Design review of a minibinder against Rhizoctonia solani PEX11

A tryptophan set among tyrosines marks the largely helical binding site on the target, peroxisomal biogenesis factor 11 (PEX11) from Rhizoctonia solani. The starting design, a 65-residue minibinder, met this surface with three helices and a loop. All structures and binding outcomes here were computed, and none came from an experiment.

Target sequence: MIGIEYLTLHFCHVPGLLPIIQWLSSLERSQPQTRKLLNIERLQALAMLAYYPLEHAYYLGSQSIIRISPSTSNKLVLWSCRVWAVYIVLQFEHLREDMRLLAIDERAARAARKSGEVTAEASTSRVLTKRKAALWNQVLVNLGNFPLALHWSLEKGLFGNEVWVNFFGLVAALASFKGGWAATSSP

Starting binder: SRARQAFLRAVHDHFLRILRSGESPMPPAFIRKQIRILVKAFGDDDDEEKYEREFRAARFEVFLR

The predicted pose of the binder on its target:
């Protein structure tokens, strides 16, 4: 099941190389709301193309299907985390643009309400409120994940205390679950 | 408690769904770490091995695709 119908994210999920190529092709045919979103999504697709080979090579080595040295295995994990960190930076820029577009829609809805032209005001307000909540939830998820991605992208790490890793991990996990629950339980 | 166990199961299943769908480029090793954090926080002593087996099965399934 693709969760696009219940999420406000503009991302595709990508289980393999063919879906990534299809995602890039669909970006060229369909127009995101702005050129900025189009460029952000192009870069995110390229990051996924870089991520996928690194992860699979690591997995094959971890299951002893191929022989890789511990040094190579560490490098694969390290670069996977670095690509993930880049993806999160791009995700923050995507969310910033999404928030700007939401603010424009909120102003338009307010103006229409004052003029008395909108007959579905309650339904429109609920949609905008849910959209805003979803965007802030994604901000929280990425705020939890980004310190972890940075920590694991550095050979020596970023935090000296495992408590910080557990804290950011828990924040990200609970926020991700809350967002997923809301998307699947919407009436 | 049983509510605690139901919550843990629901969150664990959410992360396995993320793993299977590929909705995020989050490394599977870090999905595993997040699951382990949740199991240590909310689970019983024998839950760690149970959820670890489920993760390994899901990870292998994703690899075969």
């Amino acid at each position: 099941m693709i969760g696009i119908e219940y999420l406000t994210l503009h991302f595709c999920h990508v289980p393999g190389l063919l879906p990534i190529i299809q995602w890039l092709s669909s970006l060229e045919r369909s127009q995101p709301q702005t050129r900025k979103l189009l460029n952000i999504e192009r870069l995110q697709a390229l990051a996924m193309l870089a991520y996928y080979p690194l992860e699979h090579a690591y997995y094959l080595g971890s299951q002893s299907i191929i022989r890789i040295s511990p040094s190579t295995s560490n490098k694969l994990v390290l670069w996977s985390c670095r690509v993930w960190a880049v993806y999160i930076v791009l995700q923050f820029e995507h969310l910033r643009e999404d928030m700007r577009l939401l603010a424009i829609d909120e102003r338009a809805a307010r103006a229409a309400r004052k003029s008395g032209e909108v007959t579905a005001e309650a339904s429109t307000s609920r949609v905008l409120t849910k959209r805003k909540a979803a965007l802030w939830n994604q901000v929280l998820v990425n705020l939890g994940n980004f310190p972890l991605a940075l920590h694991w992208s550095l050979e020596k790490g970023l935090f000296g205390n495992e408590v910080w890793v557990n804290f950011f991990g828990l924040v990200a996990a609970l926020a991700s679950f809350k967002g997923g629950w809301a998307a699947t339980s919407s009436p | 408690s049983r509510a605690r166990q139901a919550f843990l199961r629901a969150v664990h299943d959410h992360f396995l769904r993320i793993l299977r769908s590929g909705e995020s480029p989050m490394p599977p090793a870090f999905i595993r770490k997040q699951i382990r954090i949740l199991v240590k926080a909310f689970g019983d002593d024998d839950d760690e091995e149970k959820y670890e087996r489920e993760f390994r099965a899901a990870r292998f399934e994703v690899f075969l695709r």

Each variant was made from the baseline, meaning the best design at the time. The first carried V11L in binder helix 1, where valine touched target F177. Its predicted hold was neither firmer nor looser than the baseline's, and it was not kept. Leucine also reached target L174, but binder L38 left target A173, perhaps cancelling the gain.

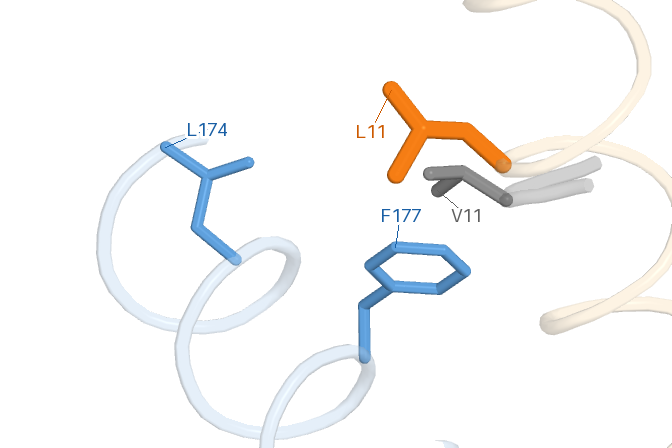
V11L beside target L174 and F177, with the old side chain gray, the new one orange and target residues blue. Throughout, dashed lines are the polar contacts of just the one model drawn; the description keeps to bonds found in a majority of the models.

A10V, I37V and F63L changed one residue per helix. The originals touched target F177, N166/L170 and H56/Y59/L60, respectively. This binder likely ranked below the baseline. It could not be placed reliably, and no single substitution could be blamed.

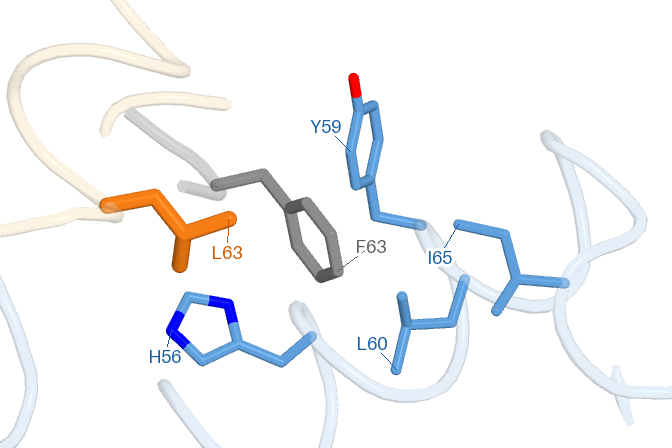
F63L with target H56, Y59, L60 and I65.

A29L replaced a helix 2 alanine that had no consistent target contact. Predicted association was favored over the baseline, and L29 was carried forward. Leucine reached target V77 and the binder shifted, bringing its F30, I37 and A41 against target N145, G169 and L170, respectively. The longer side chain probably found nonpolar surface beyond alanine's reach.

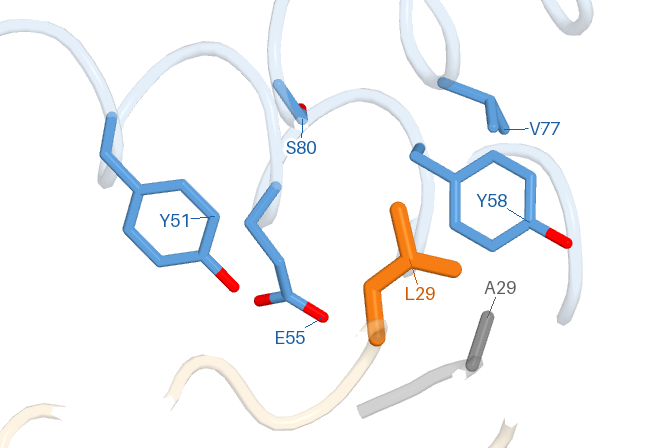
A29L with target Y51, E55, Y58, V77 and S80.

P27V altered a loop proline lying against target Y51 and W84, and Q34V a helix 2 glutamine that grazed target N145 and its neighbors. The pair was predicted to leave the binder far less able to bind. No dependable pose emerged; lost loop rigidity or lost polarity could have contributed.

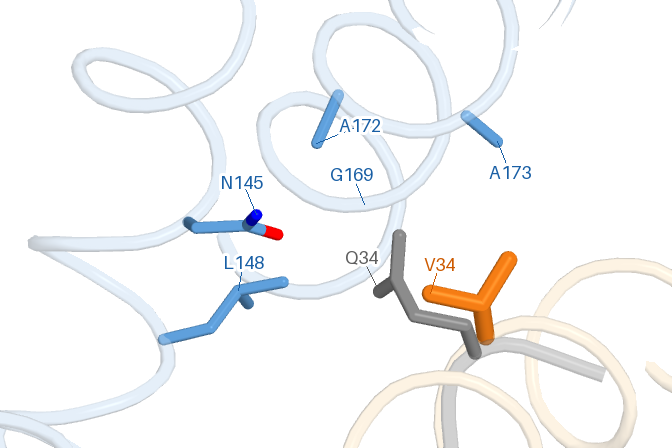
Q34V, laid onto the earlier design's pose, with target N145, L148, G169, A172 and A173.

Next came P25V in the loop with F63T and L64Q in helix 3. Binder P25 touched target M48 and Y87, F63 touched target Y59 and L60, and L64 brushed target H13. Modelled binding was weaker than the baseline's. The placement was uncertain, though removing the ring at binder position 63 was one plausible cost.

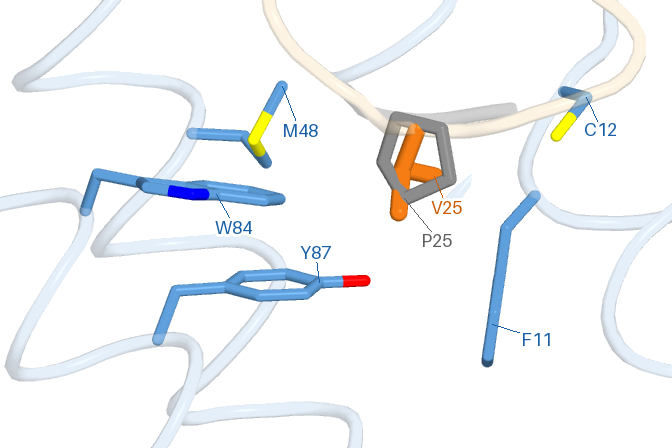
P25V with target F11, C12, M48, W84 and Y87.

M26F and K33R changed a loop methionine resting on target W84 and a helix 2 lysine resting on target W152. Judged against the baseline, the computed hold was looser. There was no trustworthy pose to explain why.

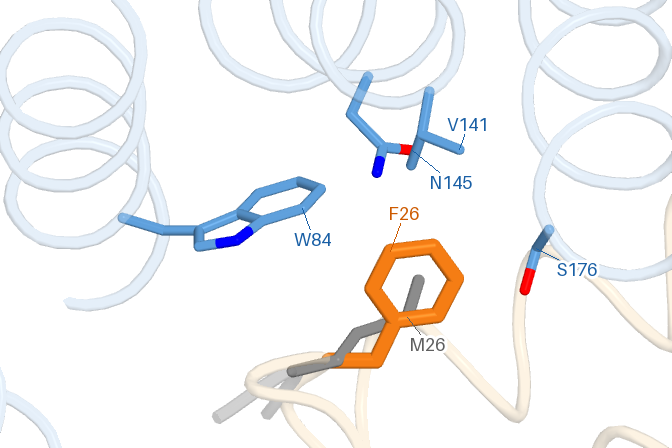
M26F with target W84, V141, N145 and S176.

K33R, at the same contact with target W152, was then paired with F7L in helix 1, where phenylalanine touched target L174. This binder likely ranked above the baseline, and both substitutions were kept. Binder R33 stayed on target W152, while L7 only skimmed target F177. These contacts did not explain the gain, but the result cast suspicion on M26F in the previous variant.

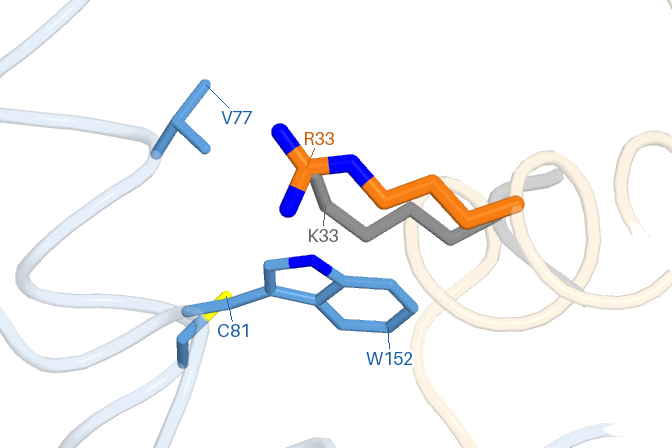
K33R with target V77, C81 and W152.

F30P replaced a helix 2 phenylalanine nestled among target W84, N145, L148, A149 and W152. Predicted association was disfavored relative to the baseline. Proline retained only W84, and binder P25 lost target M48 and W84. The lost packing apparently outweighed gains that included a backbone hydrogen bond from binder L29 to target Y51.

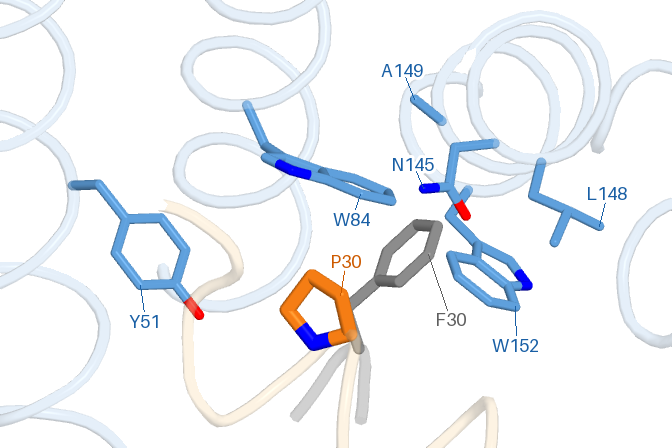
F30P with target Y51, W84, N145, L148, A149 and W152.

R59Y changed the helix 3 arginine that formed a salt bridge with target E55 and leaned on target Y59. The variant was predicted to be far less able to bind. It had no reliable pose, but tyrosine lacks the positive charge that pairs with glutamate, a likely cause.

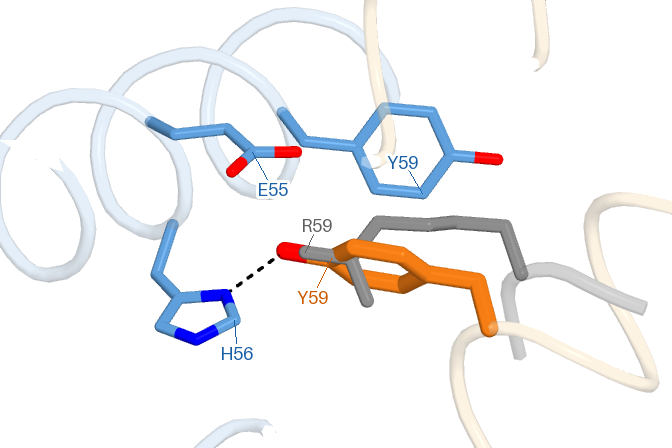
Binder R59Y with target E55, H56 and Y59.

H14L replaced a helix 1 histidine that hydrogen-bonded to both the side chain and backbone of target S176 and touched target F177. Modelled binding was far weaker than the baseline's. Leucine settled against target A173, L174 and F177 in a shifted pose, and binder A10 and V11 lost F177. The histidine's hydrogen bonds had probably held this helix in register.

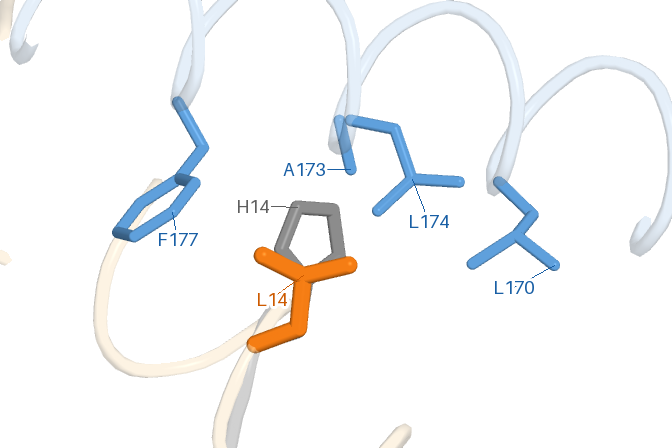
H14L, with the old binder laid onto the new pose, beside target L170, A173, L174 and F177.

M26Y changed only the loop methionine on target W84. The predicted hold was looser than the baseline's. Tyrosine hydrogen-bonded to target N145, but both it and binder P25 lost W84. Together with M26F, this suggested that a flexible side chain fitted here better than a ring.

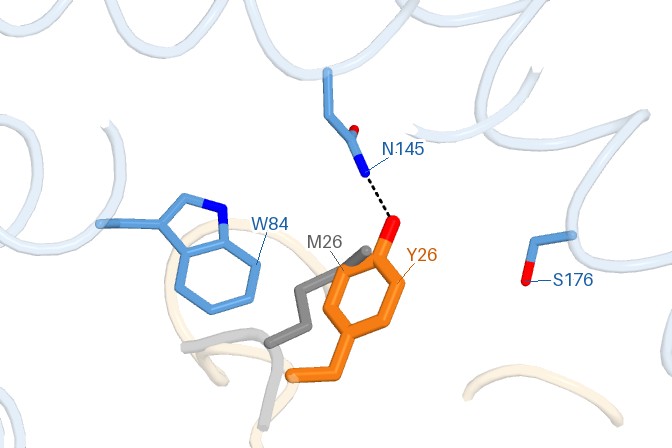
M26Y with target W84, N145 and S176.

K40N in helix 2 and R59M in helix 3 replaced the salt-bridge partners of target E162 and E55, respectively. This binder likely ranked far below the baseline and could not be placed with confidence. Lost charge pairing would agree with R59Y, although the two substitutions were not separated.

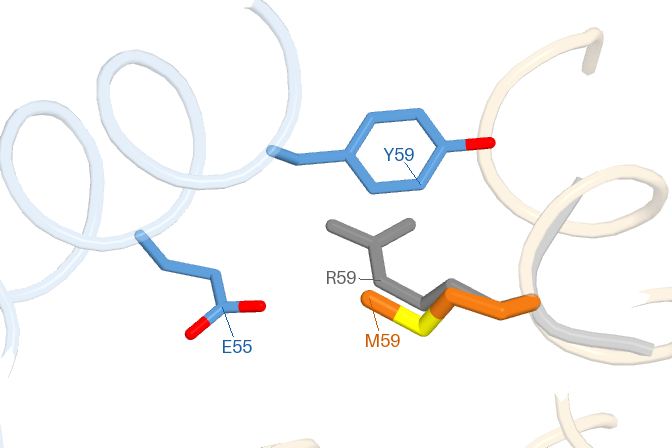
Binder R59M, laid onto the earlier design's pose, with target E55 and Y59.

A41V enlarged a helix 2 alanine that touched target L170. Computed association was favored over the baseline, and V41 was carried forward. Valine touched target N166 as well as L170, while binder I37 gave up L170. The branched side chain probably filled this space more fully.

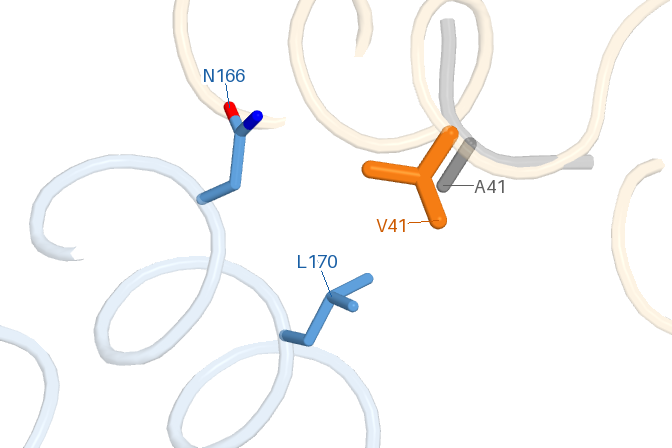
A41V with target N166 and L170.

V11I changed the helix 1 valine, now against target A173 and F177, and Q34H the helix 2 glutamine hydrogen-bonded to target N145. The variant was predicted to be about as able to bind as the baseline, which stayed in place. Histidine preserved the bond and added target G169, while binder I11 and L38 lost target A173, possibly an even trade.

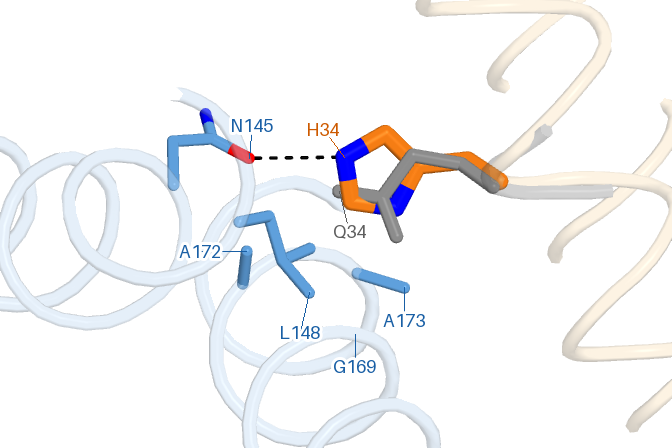
Q34H with target N145, L148, G169, A172 and A173.

P25D was then combined with F30P and Q34H. Binder P25 touched target M48, W84 and Y87 and made a backbone hydrogen bond to target Y51. Binder F30 still lay among target W84, W152 and their neighbors, and Q34 bonded to target N145. Modelled binding was stronger, and all three substitutions entered the baseline.

Aspartate hydrogen-bonded to target Y87 and Q91 and, through its backbone, to target W84. Histidine bonded to target N145 and the backbone of target G169. Proline touched W84, and binder L29 again gained its backbone bond to target Y51. Since F30P had fared worse alone and Q34H had appeared in a neutral pair, the substitutions may have cooperated; P25D was never tested alone.

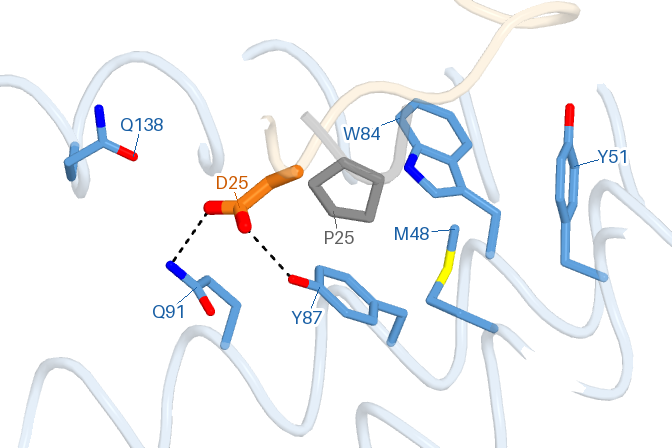
P25D with target M48, Y51, W84, Y87, Q91 and Q138.

I18L, P30R and L64I changed one residue in each helix. Binder I18 grazed target S176, P30 rested on target W84, and L64 had no lasting contact. Against the baseline, the predicted hold was far looser. The new residues made much the same contacts, but binder D25 and L29 lost their backbone bonds to target W84 and Y51, with L29 bonding to target E55 instead. Arginine may have disturbed the adjoining loop, though its effect was not isolated.

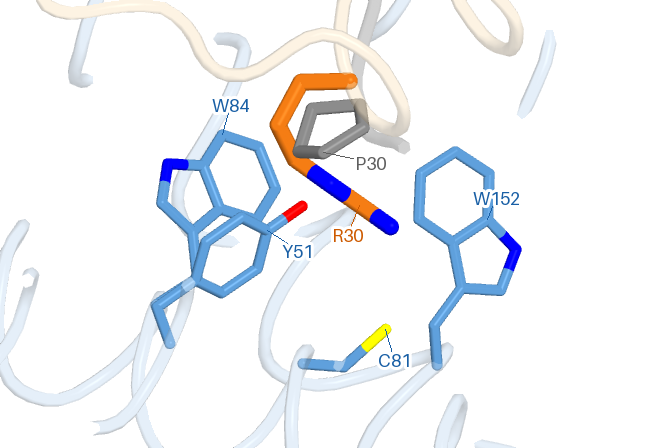
P30R with target Y51, C81, W84 and W152.

The best design carried F7L, P25D, A29L, F30P, K33R, Q34H and A41V. It was predicted to bind far better than the start, with a confidently modelled interface.

Final binder: SRARQALLRAVHDHFLRILRSGESDMPPLPIRRHIRILVKVFGDDDDEEKYEREFRAARFEVFLR

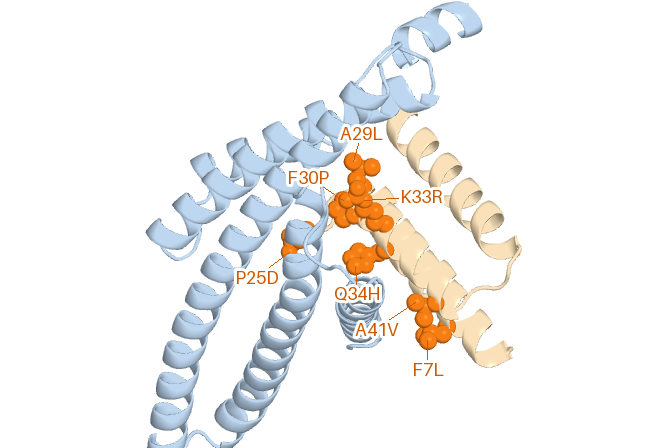
The final complex, with the target pale blue, the binder pale orange and side chains that differ from the start as orange spheres.

Overall, the predictions favored two polar anchors on the binder: a hydrogen-bonding histidine at 14 facing target S176, and a positive arginine at 59 facing target E55. They also favored aliphatic packing, with leucine at 29 on target V77 and valine at 41 on target N166 and L170. Around target W84, the preferred arrangement kept binder M26 and P27 and added D25, P30 and H34 as a set. Binder R33 on target W152, K40 on target E162 and F63 on target Y59 and L60 rounded out the interface, though none was tested singly. Binder position 11 tolerated larger aliphatic residues. The predictions argued against removing either anchor, placing an aromatic ring at binder position 26, or introducing P30 on its own.